A surface that mixes greasy and charged side chains sets a binder a chemical problem: it must cover the nonpolar patches without stranding a charge or a hydrogen-bonding group away from water. The target here, a DUF3887 domain-containing protein from Bacillaceae, offers such a surface across its helices and strands, and the binder is a nanobody. The structures and binding outcomes that follow are all predictions, with no measured affinity behind them.

Target sequence: MLLLLLSACGGTKVDEETSEKMIQQAEGVVQLLNDQQYEELVETFDSTLKKELTEERLKEIEPILEESGDLEKFEKSSVEEKDGHYIVVLVAKHANDQRIFTVTINKSNQVSGLFVK

Starting nanobody: QVQLVESGGGSVQAGGSLRLSCAASGSTSSIKTFGWFRQAPGKEREGVAALGVKSGNGYYADSVKGRFTVSLDNAKNTVYLQMNSLKPEDTALYYCAATGGIVFPGMFESLFDYWGQGTQVTVSA

Residues are numbered sequentially along each chain, not by an antibody scheme. At the start, the nanobody's CDR2 loop meets the target's helices through K54, N57 and Y59. Its CDR3 loop spans helices and strands, with I102 and F104 making backbone hydrogen bonds to the target's V116 and L114. Each step makes its mutations in the best nanobody design so far and is judged against that design.

What happens when V103A and F104L shrink neighboring CDR3 side chains? The pair is predicted to impair binding severely, and the starting design stays. Beforehand, V103 rests on the target's F115, and F104 lies against its L53 and I61. The mutant cannot be placed reliably, so its contacts are unknown. Lost nonpolar surface is a plausible cause, though neither mutation can be singled out.

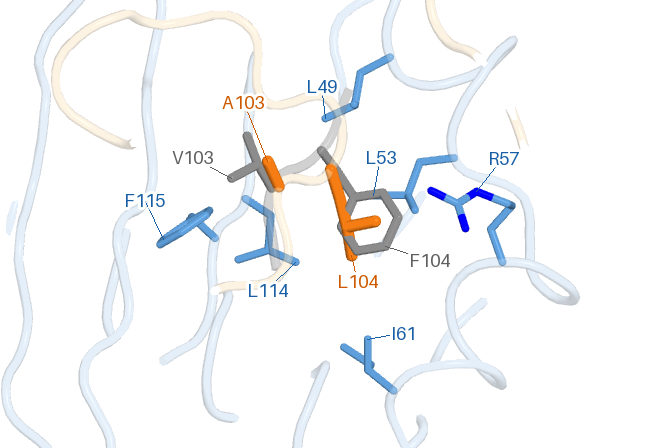
F104L and V103A near the target's L53, I61, L114 and F115, with old side chains gray, new ones orange and target residues blue. Throughout, dashed lines are the polar contacts of just the one model drawn; the text counts only contacts that most of the models share.

How do T99D and I102L fare in CDR3? The calculation strongly disfavors them, and both are dropped. T99 only grazes the target's F115, while I102 meets its I64, and the mutant has no dependable modelled position. Leucine keeps the size and greasiness of isoleucine, whereas aspartate adds a charge, so T99D is the more drastic change chemically.

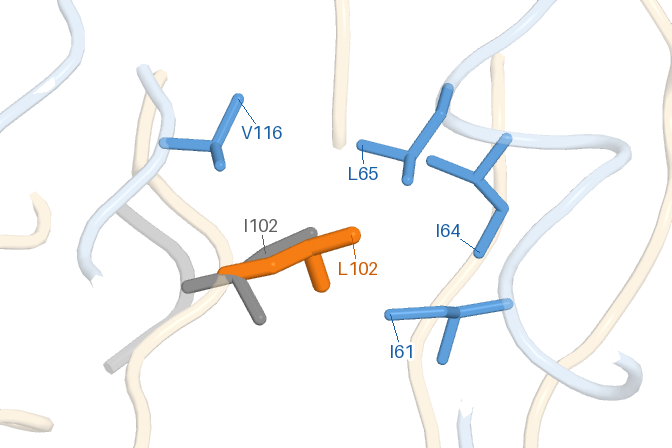
I102L near the target's I61, I64, L65 and V116.

What about Y59D in CDR2 with F104Y in CDR3? Predicted binding is essentially unchanged, so the starting design remains. Y59 lies against the target's E52 and R57 and hydrogen-bonds to the latter. D59 forms a salt bridge with R57 but sits near the like charge of E52, effects that may cancel. Y104 keeps the backbone bond and the contact with the target's L53, but loses I61.

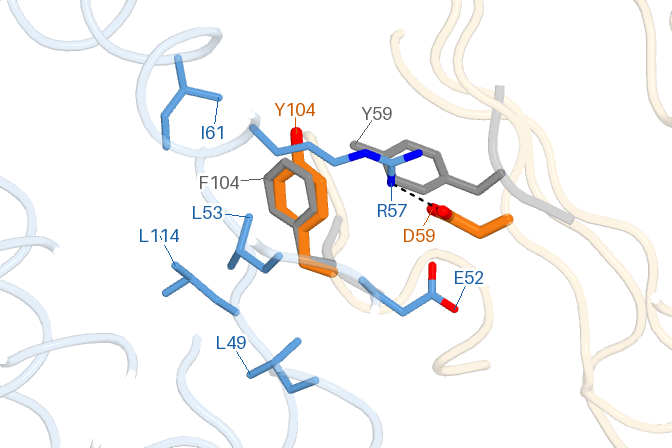
F104Y and Y59D with the target's E52, L53, R57, I61 and L114.

Where does I31V in CDR1 lead when paired with P105D in CDR3? This step is disfavored by the calculation and is not kept. I31 has no lasting contact with the target, while P105 touches its E52. The mutant's placement is uncertain, but an aspartate beside that glutamate could be repelled.

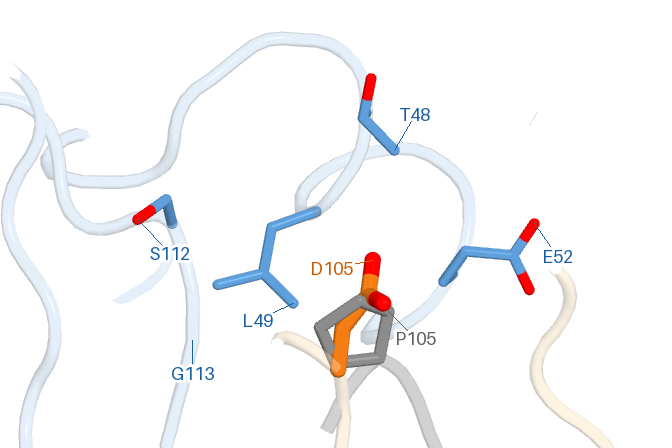
P105D near the target's T48, L49 and E52.

What if CDR3 takes T99S and V103A? The calculation finds little difference, and the best design so far stands. S99 brushes the target's F115 as threonine does, A103 still rests on that ring, and the nanobody's K32 gains contact with the target's I64. Since alanine is tolerated here, F104L becomes the likelier culprit in the first step.

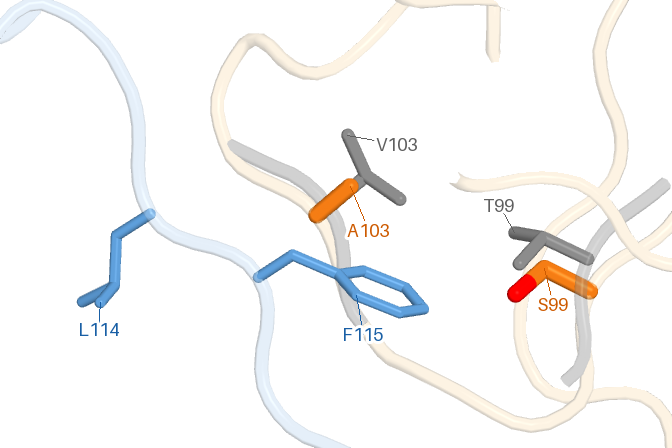
V103A and T99S with the target's L114 and F115.

How does CDR3 respond to F104Y with L111P? A large impairment of binding is predicted, and the pair is discarded. L111 covers the target's T102 and F115, and no trustworthy arrangement emerges for the mutant. F104Y is tolerated alongside Y59D, so suspicion falls on proline, which restricts the backbone and removes its hydrogen-bond donor.

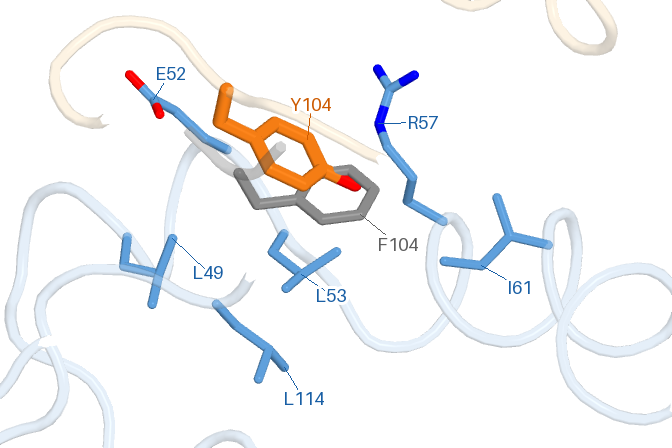
F104Y near the target's L53, I61 and L114.

What comes of Y59H in CDR2 and L111A in CDR3? They leave predicted binding about level and are not adopted. H59 only skims the target's E52 and R57, and A111 keeps its F115 but loses T102. The nanobody's N57 leaves the target's R57, while its F104, F108 and K32 pick up R57, F115 and I64, respectively. These gains may offset the losses, and a large side chain seems dispensable at 111.

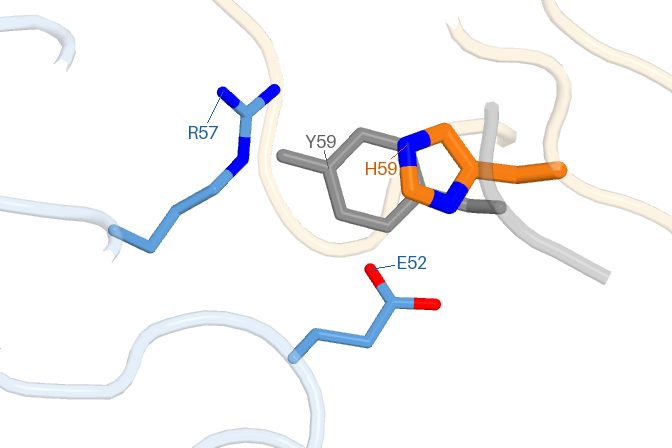
Y59H with the target's E52 and R57.

What is the effect of I102V with F104Y? The calculation has no clear preference, so the starting design continues. The shorter V102 contacts the target's I61 in place of I64, while Y104 keeps L53 and gives up I61. Both backbone hydrogen bonds survive, and the nonpolar contacts appear mostly to be reshuffled.

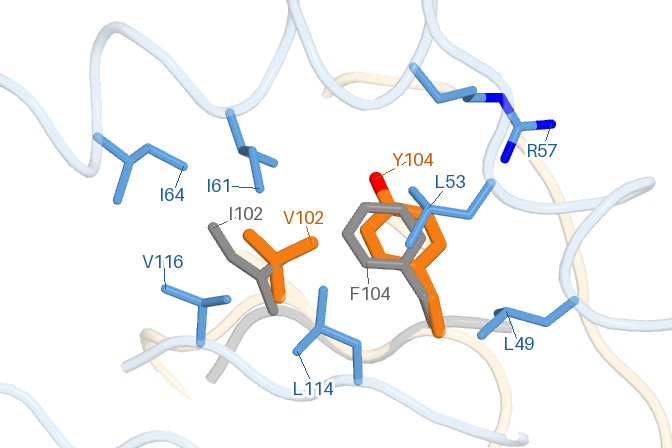
F104Y and I102V with the target's L53, I61, I64, L114 and V116.

How do Y59H and P105F work together? Predicted binding hardly moves, and neither is retained. H59 has no persistent target contact. F105 extends beyond proline's contact with the target's E52 to its T48 and L49, and the nanobody's F104 settles against the target's L114. A gain in CDR3 may balance a loss in CDR2.

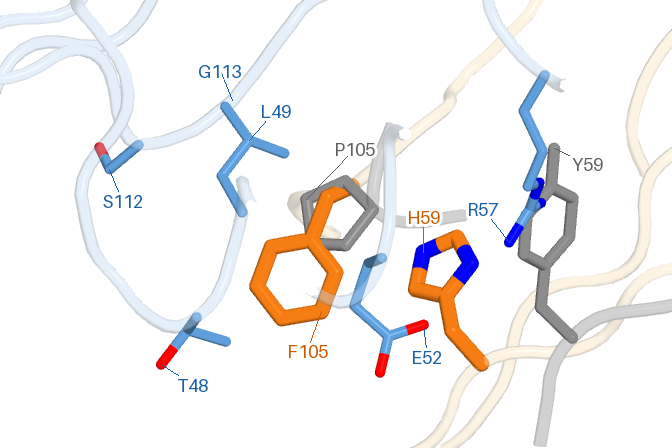
P105F and Y59H with the target's T48, L49, E52 and R57.

What follows from I102L and L111N? The pair is predicted to improve binding and becomes the best design so far. L102 reaches the target's I61 as well as I64 and keeps its backbone bond. N111 stays against the target's F115 and hydrogen-bonds to its T102, an amide suiting that hydroxyl in a way leucine cannot. In CDR2, K54 and N57 lose their side-by-side contacts with the target's I64 and R57. Either mutation could drive the gain, but leucine's presence here points to T99D as the earlier problem.

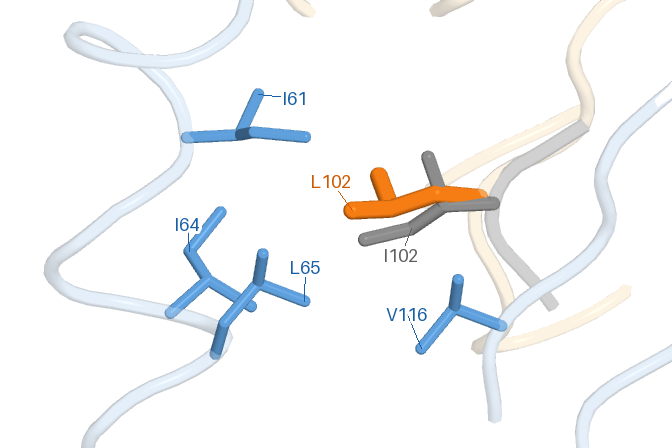
I102L with the target's I61, I64, L65 and V116.

On this design, what do F104Y and P105R do? The calculation favors them, and both are carried forward. Y104 preserves phenylalanine's contacts with the target's L53, I61 and L114. Where P105 now touches the target's L49, R105 lies along T48, L49 and E52 and forms a salt bridge with E52. The nanobody's K65 also pairs with E52, and its N57 and F108 gain the target's R57 and T102. Charge complementarity would fit the opposite outcome with P105D, although arginine is not tested alone.

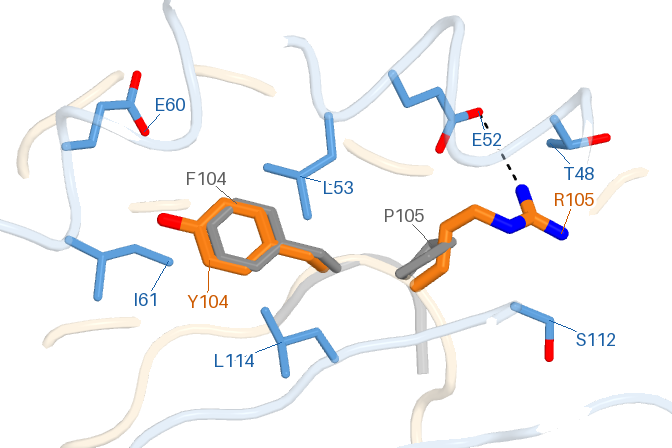
F104Y and P105R with the target's T48, E52, L53, I61 and L114.

What happens with T99D and S110N in CDR3? Binding is predicted to be greatly impaired, so neither stays. T99 lightly touches the target's F115 and K117, and S110 its L6 and C9. The mutant has no reliable placement, and such faint contacts do not explain the result. T99D again accompanies a large setback, perhaps because a charge there disturbs the base of the loop.

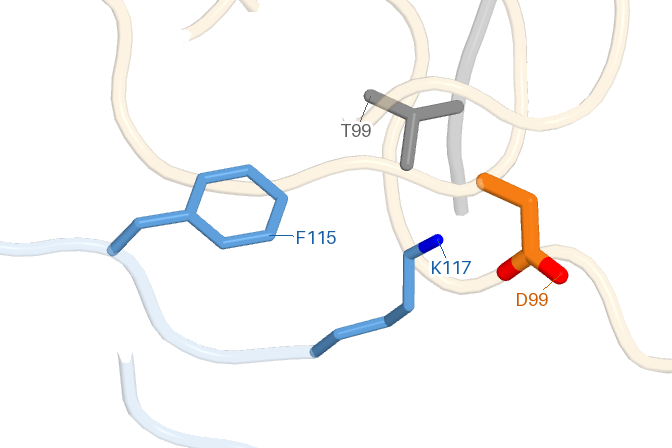
T99D near the target's F115 and K117.

What if V103L and G106F enlarge CDR3 side chains? The calculation favors this step strongly, making it the best design so far. L103 rests on the target's F115 as valine does. G106 makes no lasting contact, but F106 spreads over the target's H85, T104, S112 and G113. Its ring probably covers strand surface that glycine leaves bare, though V103L may contribute.

Nearby, the nanobody's R105 leaves the target's L49 and forms a salt bridge with D46, and its S110 hydrogen-bonds to the backbone of the target's A8. Salt bridges from the nanobody's E44 and K65 to the target's K82 and E52 disappear.

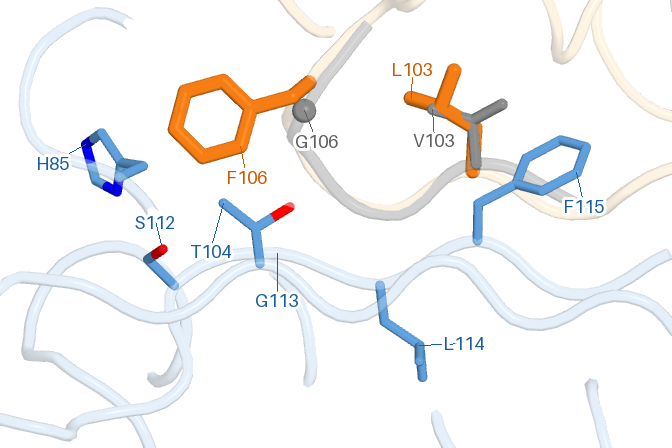
G106F and V103L with the target's H85, T104, S112, G113 and F115.

How do R105P and F106G, which restore the starting residues, turn out? They are predicted to impair binding sharply and are set aside. Position 105 loses its salt bridge to the target's D46 and its contacts with T48 and S112, touching F115 instead. G106 loses the strand contacts. The nanobody shifts, with its L103 moving onto the target's L53 and L58, which suggests that R105 and F106 together help hold the loop in register.

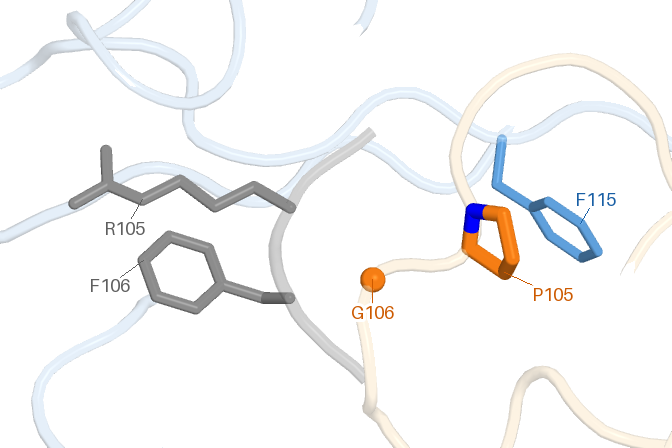
R105P and F106G with the target's F115, the old binder laid onto the new pose.

What is the result of L102S with Y104L? The pair is heavily disfavored by the calculation and goes no further. S102 loses leucine's contacts with the target's E60, I61 and I64. L104 keeps the target's L53 and L114 but loses I61 and tyrosine's hydrogen bond to E60. Both backbone bonds persist, so these seem insufficient without side chains that cover the helix.

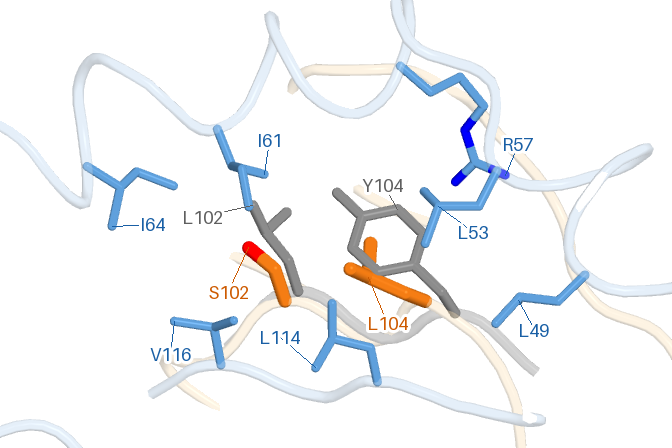
Y104L and L102S with the target's L53, I61, I64, L114 and V116.

What do G100F and L102R bring to CDR3? They are predicted to impair binding, and the best design so far is unchanged. F100, like glycine, merely brushes the target's K117. R102 keeps the backbone bond and the target's I64 but loses I61 and E60, forming no salt bridge. The nanobody's Y104 and S110 also lose hydrogen bonds to the target's E60 and A8. A charged group probably suits this greasy patch less well than leucine.

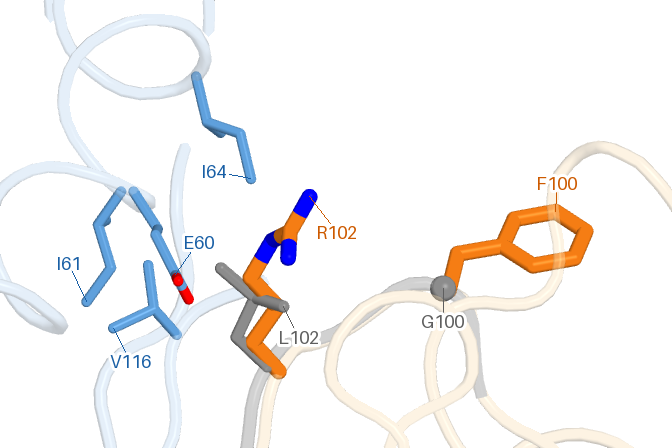
L102R and G100F with the target's E60, I61, I64 and V116.

The best design overall carries I102L, V103L, F104Y, P105R, G106F and L111N. The calculation favors it by a wide margin over the start and models its interface with confidence.

Final nanobody: QVQLVESGGGSVQAGGSLRLSCAASGSTSSIKTFGWFRQAPGKEREGVAALGVKSGNGYYADSVKGRFTVSLDNAKNTVYLQMNSLKPEDTALYYCAATGGLLYRFMFESNFDYWGQGTQVTVSA

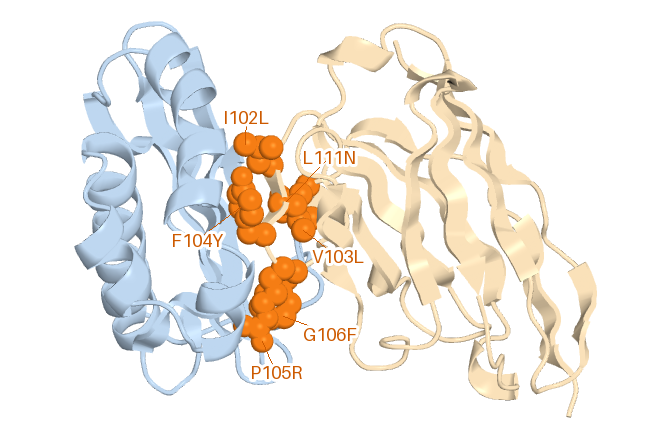
The final complex, with the target pale blue, the binder pale orange and side chains that differ from the start as orange spheres.

For this target, the predictions favor a CDR3 that pairs its backbone with the target's L114 and V116 and covers the surface on either side. Toward the helices, they favor leucine at binder position 102, against the target's I61 and I64, and an aromatic ring at 104, against L53 and I61, where tyrosine can also bond to E60. Binder position 105 suits arginine, within reach of the target's D46 or E52. Over the strands, the preferred design has a nonpolar residue at 103 on the target's F115, phenylalanines at 106 and 108, and asparagine at 111 bonding to the target's T102. Binder position 59 appears more forgiving.

The disfavored designs suggest avoiding aspartate at binder positions 99 and 105, proline at 111, serine or arginine at 102, leucine at 104, and a joint return to proline and glycine at 105 and 106. Because every mutation is tested with a partner, these preferences are inferences from the predicted outcomes of pairs.